Q: The site on this target, an Immunity 52 family protein, mixes oily side chains with charged groups and loop backbone. How can a nanobody cover the oily parts without stranding polar groups that give up their water?

The target sequence: MALFFDCSHISIDSNGYNLFGRNVFPDRLAVGWMLYIPHIVLTELIPEAARVVPVMDGDNQKGTIIVSTEEIFDGNNKEHIGKANDIEIKLLDLGLLPLMTEL

The starting nanobody: DVQLVESGGGLVQPGGSLRLSCAASGRTFGITYMGWFRQAPGKEREFIGAIISRNGKAYYAVSEKGRFTISRDNSKNTLYLQMNSLRPEDTAVYYCAAYKEVEDDGEPHYRRYWGQGTLVTVSS

A model of the two together, with the target as the first chain:
Amino acid sequence: MALFFDCSHISIDSNGYNLFGRNVFPDRLAVGWMLYIPHIVLTELIPEAARVVPVMDGDNQKGTIIVSTEEIFDGNNKEHIGKANDIEIKLLDLGLLPLMTEL
Amino acid sequence: DVQLVESGGGLVQPGGSLRLSCAASGRTFGITYMGWFRQAPGKEREFIGAIISRNGKAYYAVSEKGRFTISRDNSKNTLYLQMNSLRPEDTAVYYCAAYKEVEDDGEPHYRRYWGQGTLVTVSS
């Protein structure tokens, strides 16, 4: 079987948030500092995020970047971990947090 | 591509109720969200809430709890907004929006479609 990996989700992490298992759902994608989702995500649906940035191609939206903290994310910082955790819970509720096996 | 037509707006007294409808037609396959916005004179368009097609659940703006209920009739491609306990501050043009996956070469893209709006005036 040939799996064509379209890079559909991209996350940026620091100080081991994902590596040390601090994400809420071990079998799902971790948010960390920033997560690109190849879907439209309305800012108003994720008030927990510091920023929700649409990624545009002309008049069309390709995806959305979700930013957990305005400052540099620290995977050892309890407040930063909490923000990323809250976003992961919200994304799962919205049906937007895939299993790693789905990627 | 997708046409959205709102209806049900009008003049209502404070404390009254109103039910808005939004009929979606055209190429409706691939709609991911349908939702309600409003725009009062001189203000920016304000999100009220949306129904997510993936899970069928309604989600509301933090500021709009308890008085408004969003529902959808999938068999008729119609979105509803039930507004209760209306106040003069609710006077606005109410817009339906649909967010749809659109076909593009090699990658999915998403586009937002708006209706023309329906006016709600809350006044004695």
């Amino acid at each position: 079987m040939a799996l064509f990996f379209d890079c559909s989700h991209i996350s940026i992490d620091s100080n081991g948030y994902n590596l040390f298992g601090r994400n809420v759902f071990p079998d799902r994608l971790a948010v960390g500092w920033m997560l690109y989702i190849p879907h439209i995500v309305l800012t108003e649906l994720i008030p927990e995020a510091a920023r929700v940035v649409p990624v545009m191609d002309g008049d069309n939206q390709k995806g959305t970047i979700i930013v957990s903290t305005e400052e540099i994310f620290d995977g050892n910082n309890k407040e930063h971990i909490g923000k990323a955790n809250d976003i992961e819970i919200k994304l799962l509720d919205l049906g937007l947090l895939p299993l790693m096996t789905e990627l | 591509d997708v046409q959205l037509v709102e209806s049900g707006g009008g003049l209502v007294q404070p404390g009254g109720s109103l039910r808005l409808s939004c009929a979606a037609s055209g190429r409706t396959f691939g709609i991911t969200y349908m939702g309600w916005f409003r725009q009062a004179p001189g203000k920016e368009r304000e999100f009220i809430g949306a129904i997510i097609s993936r899970n069928g659940k309604a989600y509301y703006a933090v500021s709009e709890k308890g008085r408004f209920t969003i529902s959808r009739d999938n068999s008729k491609n119609t979105l509803y907004l039930q507004m209760n306990s209306l106040r003069p501050e609710d006077t606005a043009v109410y817009y339906c929006a649909a967010y749809k996956e659109v076909e593009d070469d090699g990658e999915p893209h998403y586009r937002r479609y708006w209706g023309q709006g329906t006016l709600v005036t809350v006044s004695s």

A: Each mutant can be weighed against the working design, the best so far. All structures here are computer models, and the binding effects are predicted from them, not measured. Numbering is sequential along each chain, not by an antibody scheme.

Q: True or false: I52V, in CDR2, makes the nanobody a weaker binder.

A: False; it is predicted to bind far more strongly. The starting nanobody has no reliable placement, whereas this mutant docks with Val52 just grazing target Leu45 and Leu94. A smaller hydrophobic side chain may let the loop settle, though such light contact hardly explains so large a gain. This becomes the working design.

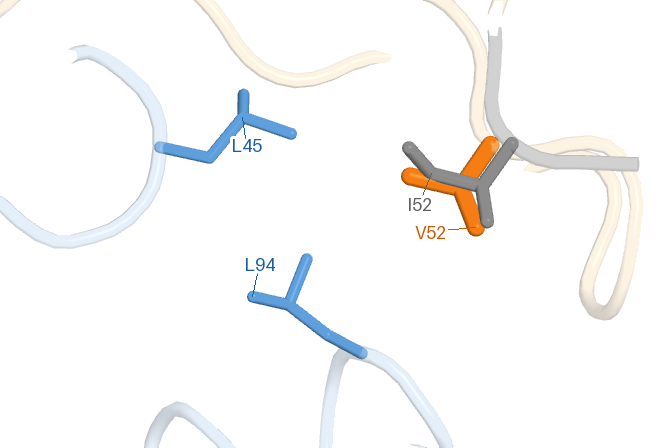
I52V beside target Leu45 and Leu94, with the old side chain gray, the new one orange and target residues blue. Throughout, dashed lines are the polar contacts of just the one model drawn; a bond that most other predictions lack is treated as absent in the text.

Q: If the working design acquires P108I/Y110P, in CDR3, which way does binding move?

A: Sharply downward, the prediction says. Binder Tyr110 hydrogen-bonds to target His39 and the backbones of Pro38 and Gln61. Pro110 lies against target Pro38, His39, Ile40 and Lys62 without those bonds, Ile108 finds no lasting partner, and the nanobody shifts. The lost bonds may matter, but neither swap is isolated.

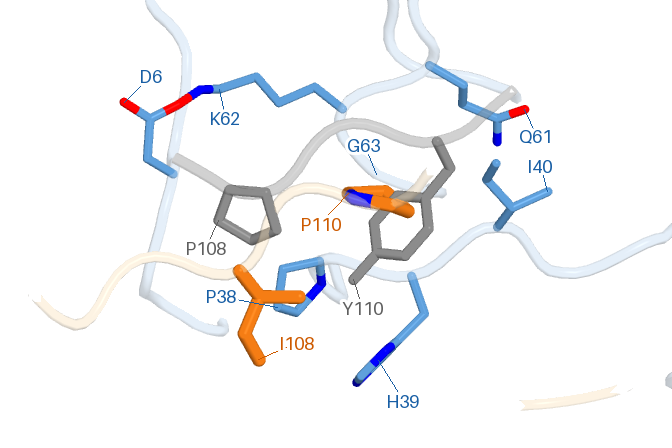
P108I/Y110P near target Pro38, His39, Ile40, Gln61 and Lys62.

Q: Should I expect P108I/R112A to leave binding intact, or change it?

A: Expect a change for the better. Binder residue 108 only brushes target Lys62 before and after, and CDR3 residue 112 has no stable contact either way, so the contacts do not explain the gain. Both swaps are kept.

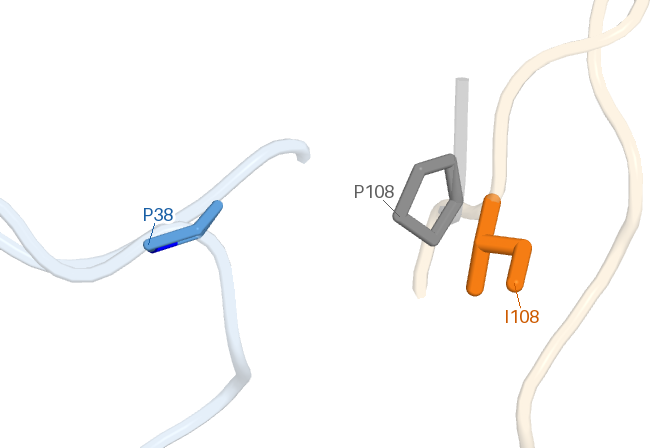
P108I beside target Pro38.

Q: What does D104K/Y110K do to affinity?

A: It greatly lowers predicted affinity. Binder Asp104, in CDR3, sits near the like-charged target Asp57 but hydrogen-bonds to target Asn60; Lys104 holds on to nothing. Lys110 makes new bonds to the target backbone but loses tyrosine's packing on target His39 and backbone pairing with Gln61. The nanobody shifts, and its Arg54 loses a bond to target Gly95, so the cost may extend beyond CDR3.

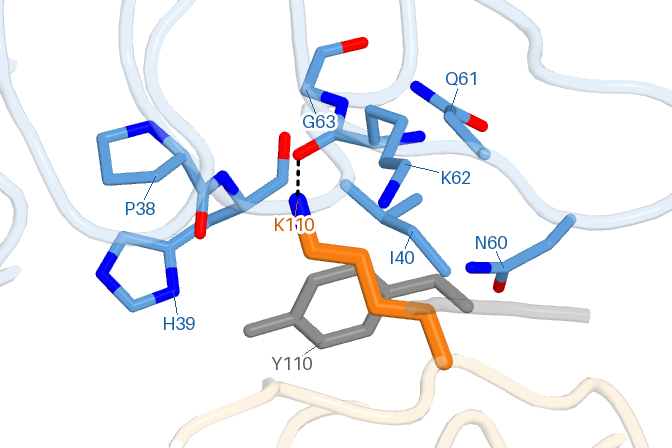
Y110K among target Pro38, His39, Ile40, Asn60, Gln61 and Lys62.

Q: Up, down or flat: how does Y59L/H109N/Y110W/R111G affect binding?

A: Far down, as modelled. In CDR2, Leu59 still touches target Leu45 and Leu94 but cannot supply tyrosine's hydrogen bonds to Asp93. In CDR3, Asn109 loses histidine's contact with target Asp57, and Gly111 loses arginine's bond to target Asn60. Trp110 preserves the old contacts, which suggests, without proving, that the trouble lies with the other swaps.

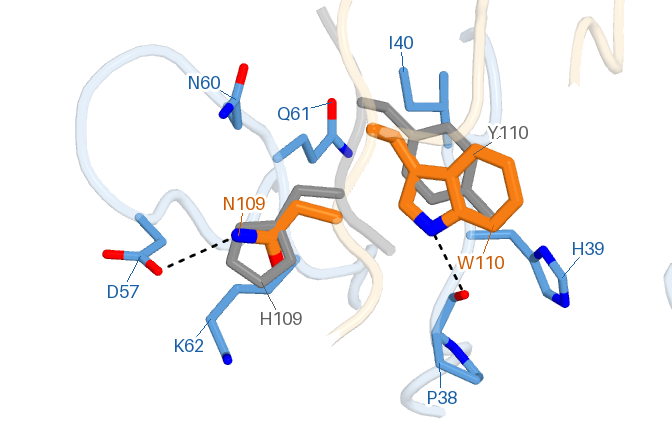
H109N/Y110W near target His39, Ile40, Asp57, Asn60 and Gln61.

Q: I wonder whether T32N/E101S makes this a weaker binder.

A: Not weaker, just about equivalent in the prediction. In CDR1, Thr32 skims target Ile40, while Asn32 rests on target His39 and hydrogen-bonds to it. CDR3 residue 101 stays unengaged. The new bond may merely repay the cost of shedding water. Neither swap is kept.

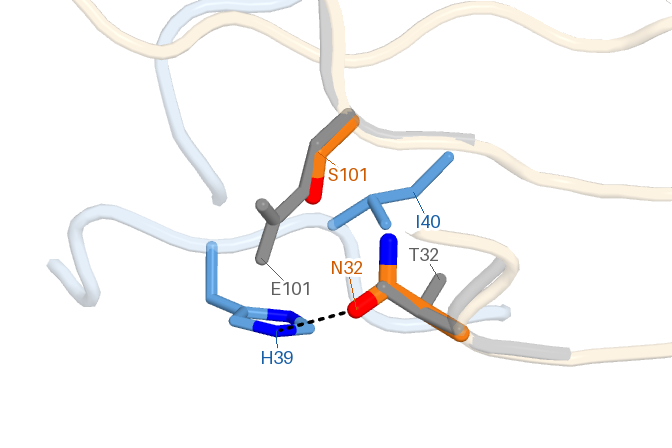
T32N/E101S with target His39 and Ile40.

Q: True or false: Y33V, in CDR1, weakens binding.

A: True; predicted binding is far weaker. Binder Tyr33 lies against target Ile40, Leu42 and Leu45 and hydrogen-bonds to the Ile40 backbone. With valine, no convincing binding arrangement emerges. This lone swap suggests that the patch suits a broad ring with a polar tip, and valine has neither.

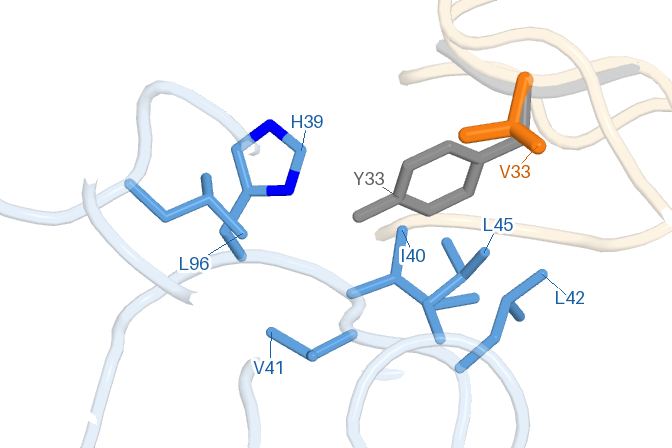
Y33V laid onto the earlier design's pose, near target Ile40, Leu42 and Leu45.

Q: Suppose the working design acquires Y33V/N55F/H109V/R111Y. Where does binding go?

A: Steeply downward, by prediction. Besides Tyr33, this replaces binder Asn55, bonded to the target Asp93 backbone; His109, nestled against target Asp57 and Asn60 through Lys62; and Arg111, bonded to target Asn60. The mutant cannot be placed reliably, but Y33V does that alone, so the others' effects are unclear.

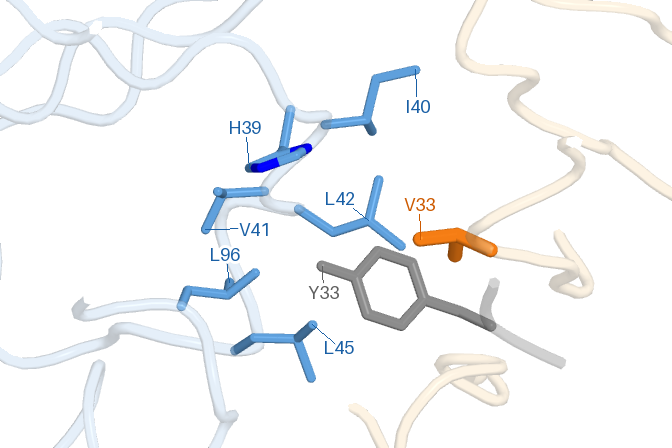
Y33V with target Ile40, Leu42, Leu45 and Leu96.

Q: Does R111Y alone leave binding intact, or change it?

A: It changes predicted binding much for the worse. Binder Arg111 hydrogen-bonds to target Asn60, and with tyrosine the docking becomes uncertain. A rigid ring may be a poor substitute for a long, flexible donor at this polar spot.

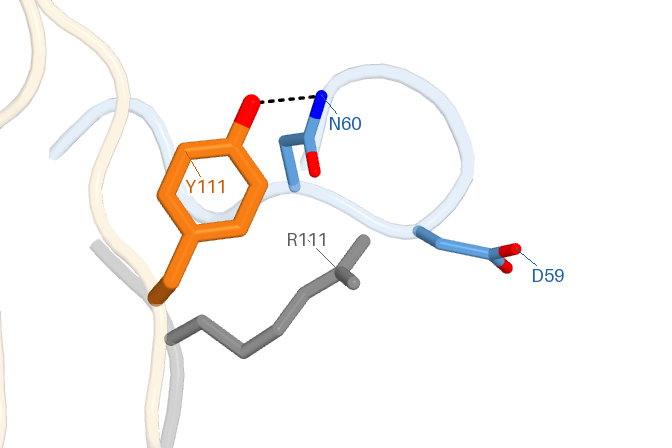
R111Y beside target Asp59 and Asn60.

Q: What does Y33I/N55M/K57N/Y99G do to affinity?

A: Computed affinity falls a long way. The swaps replace binder Tyr33 and Asn55, along with Lys57, which forms a salt bridge to target Asp93, and Tyr99, which covers target Ile40 and Leu42. All three CDRs change and no trustworthy complex results, so the blame cannot be divided.

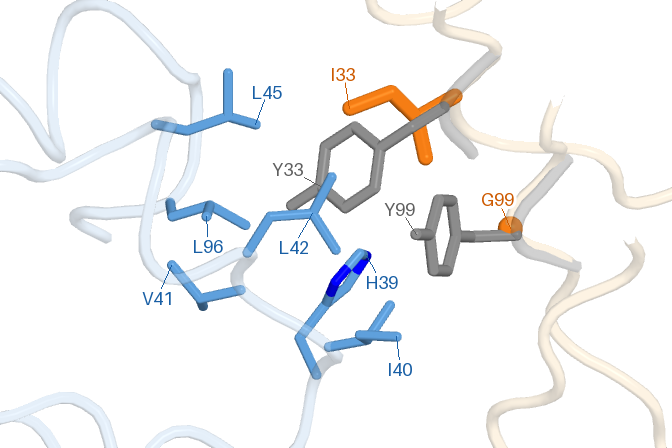
Y33I/Y99G laid onto the earlier design's pose, near target Ile40, Leu42 and Leu45.

Q: Up, down or flat for D105G?

A: Essentially flat, as predicted. Neither aspartate nor glycine at this CDR3 position keeps contact with the target, which probably explains the tolerance. The working design retains Asp105.

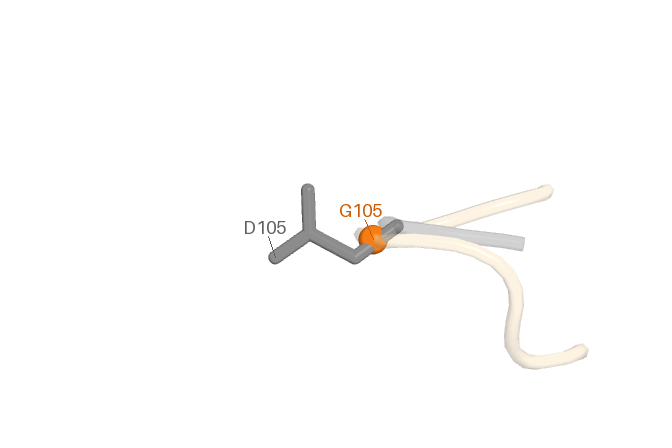
D105G, with no target residue close enough to draw.

Q: Can you tell me whether Y33R/R54K/Y99W/R111G weakens the binder?

A: Yes, it is predicted to be far weaker. Binder Arg54, in CDR2, leans on target Gly95 and bonds to its backbone; here it goes along with Tyr33, Tyr99 and Arg111. Lysine preserves the charge and tryptophan the aromatic character, but without a dependable placement neither can be judged.

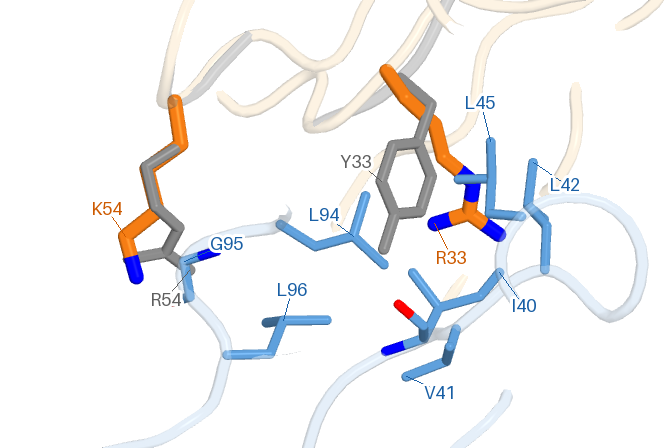
Y33R/R54K laid onto the earlier design's pose, near target Ile40, Leu42 and Gly95.

Q: True or false: D104K/Y110Q makes a weaker binder.

A: True, and by a wide predicted margin. Binder Lys104 trades aspartate's bond to target Asn60 for a salt bridge with target Asp57. Gln110 keeps the backbone pairing with target Gln61 and bonds to the Pro38 and Ile40 backbones, though it loses the packing on Gln61. These mostly attractive contacts do not readily explain the loss.

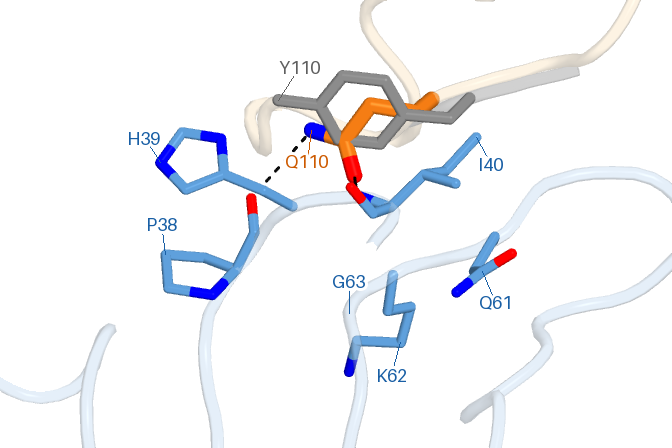
Y110Q among target Pro38, His39, Ile40 and Gln61.

Q: If the working design takes E101S alone, which way does binding move?

A: Probably nowhere; the prediction is about level. Neither glutamate nor serine engages the target in this arrangement, and the swap is not adopted here.

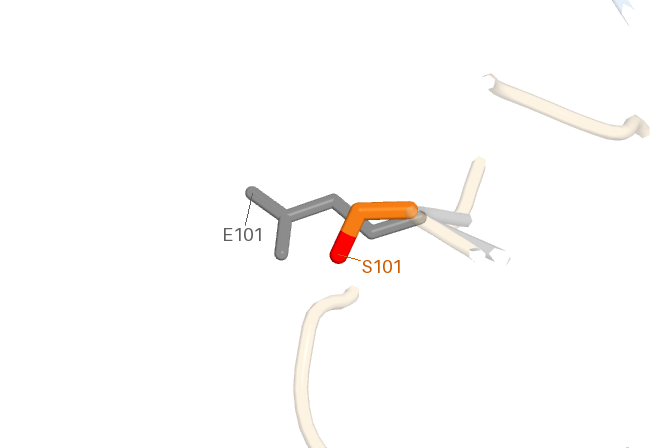
E101S, with no target residue near enough to show.

Q: Should I expect R54S/I108W to preserve binding or change it?

A: Expect a large change for the worse. Binder Arg54 bonds to target Gly95 and Ile108 only grazes target Lys62, while the mutant has no clear docking position. Serine may be too short, tryptophan too bulky, or both.

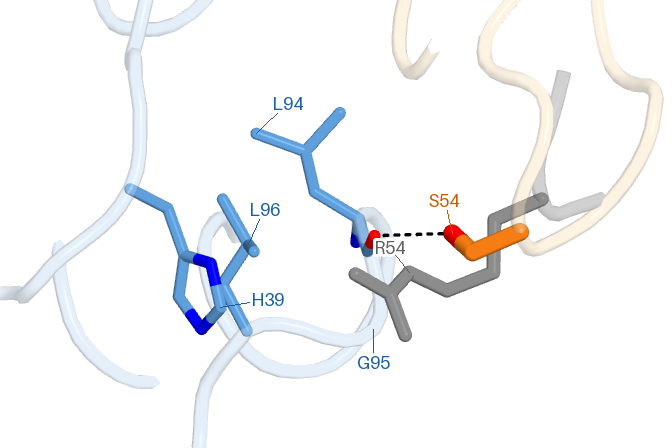
R54S near target Leu94, Gly95 and Leu96.

Q: What does K100A/E101S/D104Y/Y110P do to affinity?

A: It raises predicted affinity. The nanobody shifts: Pro110 gives up tyrosine's pairing with target Gln61 and sits against Pro38, His39, Ile40 and Lys62, while binder Ser101 now hydrogen-bonds to target His39. Tyr104 loses the bond to target Asn60 but removes a like charge near target Asp57. Binder residue 100 has no lasting contact either way.

Elsewhere, binder Thr32 meets target Leu96, framework Phe47 meets target Leu42, and Tyr33 bonds to that leucine's backbone. In exchange, binder Tyr33 stops packing against target Ile40, and binder Arg54 and Tyr59 lose their bonds to the backbones of target Gly95 and Asp93. Since E101S alone is neutral and Y110P also appears in a much poorer mutant, the benefit seems to depend on context. All four swaps join the working design.

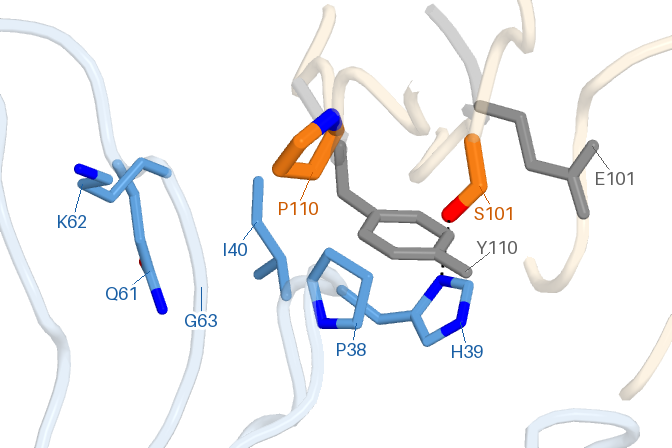
E101S/Y110P near target Pro38, His39, Ile40 and Lys62, with the old binder laid onto the new pose.

Q: Up, down or flat: how does R54Q/P110L affect binding?

A: Down, in the prediction. Binder Arg54 now bonds to the target Leu92 backbone and rests on Gly95, whereas Gln54 scarcely reaches that glycine. Leu110 keeps proline's partners and adds target Gln61. Other contacts also appear, but binder Lys57 loses its salt bridge to target Asp93 and binder Tyr59 leaves target Leu45. The CDR2 losses plausibly outweigh the gains.

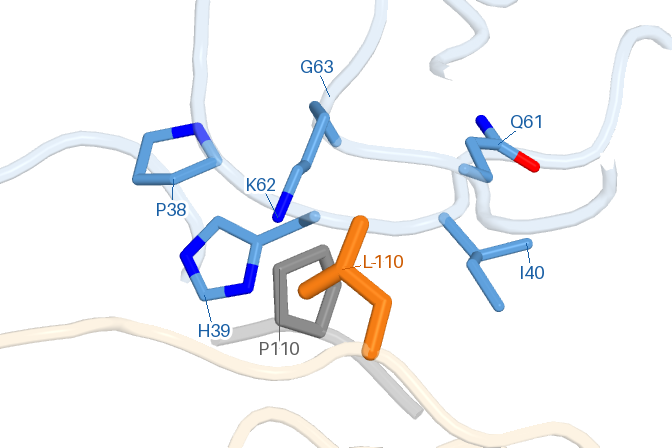
P110L among target Pro38, His39, Ile40, Gln61 and Lys62.

Q: Which design comes out best overall?

A: The one carrying I52V/K100A/E101S/D104Y/P108I/Y110P/R112A. It is predicted to bind far better than the start, with a confidently modelled interface.

Its sequence: DVQLVESGGGLVQPGGSLRLSCAASGRTFGITYMGWFRQAPGKEREFIGAIVSRNGKAYYAVSEKGRFTISRDNSKNTLYLQMNSLRPEDTAVYYCAAYASVEYDGEIHPRAYWGQGTLVTVSS

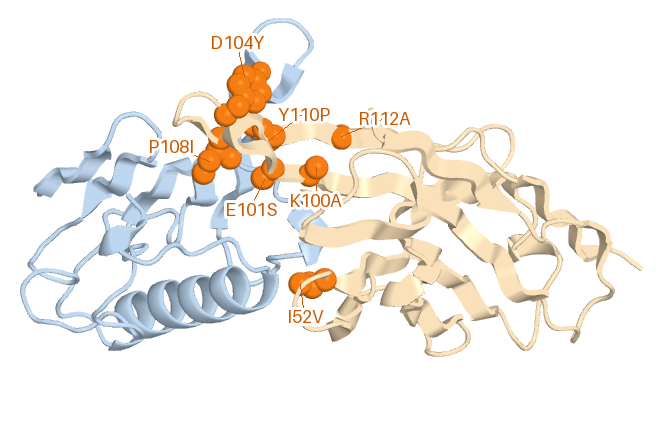
The final complex, with the target pale blue, the binder pale orange and side chains that differ from the start as orange spheres.

Q: So what does this target want from a binder?

A: The predictions favor aromatic cover for target Ile40, Leu42 and Leu45, supplied by binder Tyr33, Phe47, Tyr59 and Tyr99, with Tyr33 also bonding to backbone. Beside target Leu94, they prefer valine to isoleucine at binder position 52. Around target Leu92 through Gly95, they favor hydrogen-bond donors and positive charge: binder Arg54 and Asn55 for the backbone, and Lys57 for target Asp93. Near target Pro38 and His39, the preferred CDR3 combines nonpolar Ile108 and Pro110 with a small polar Ser101, though none is shown to help alone.

They argue against shrinking binder Tyr33 to valine or replacing Arg111 with tyrosine. Less directly, they disfavor stripping CDR2 of its polar contacts, or pairing Lys104 with lysine or glutamine at 110. An added hydrogen bond or salt bridge does not by itself ensure better predicted binding.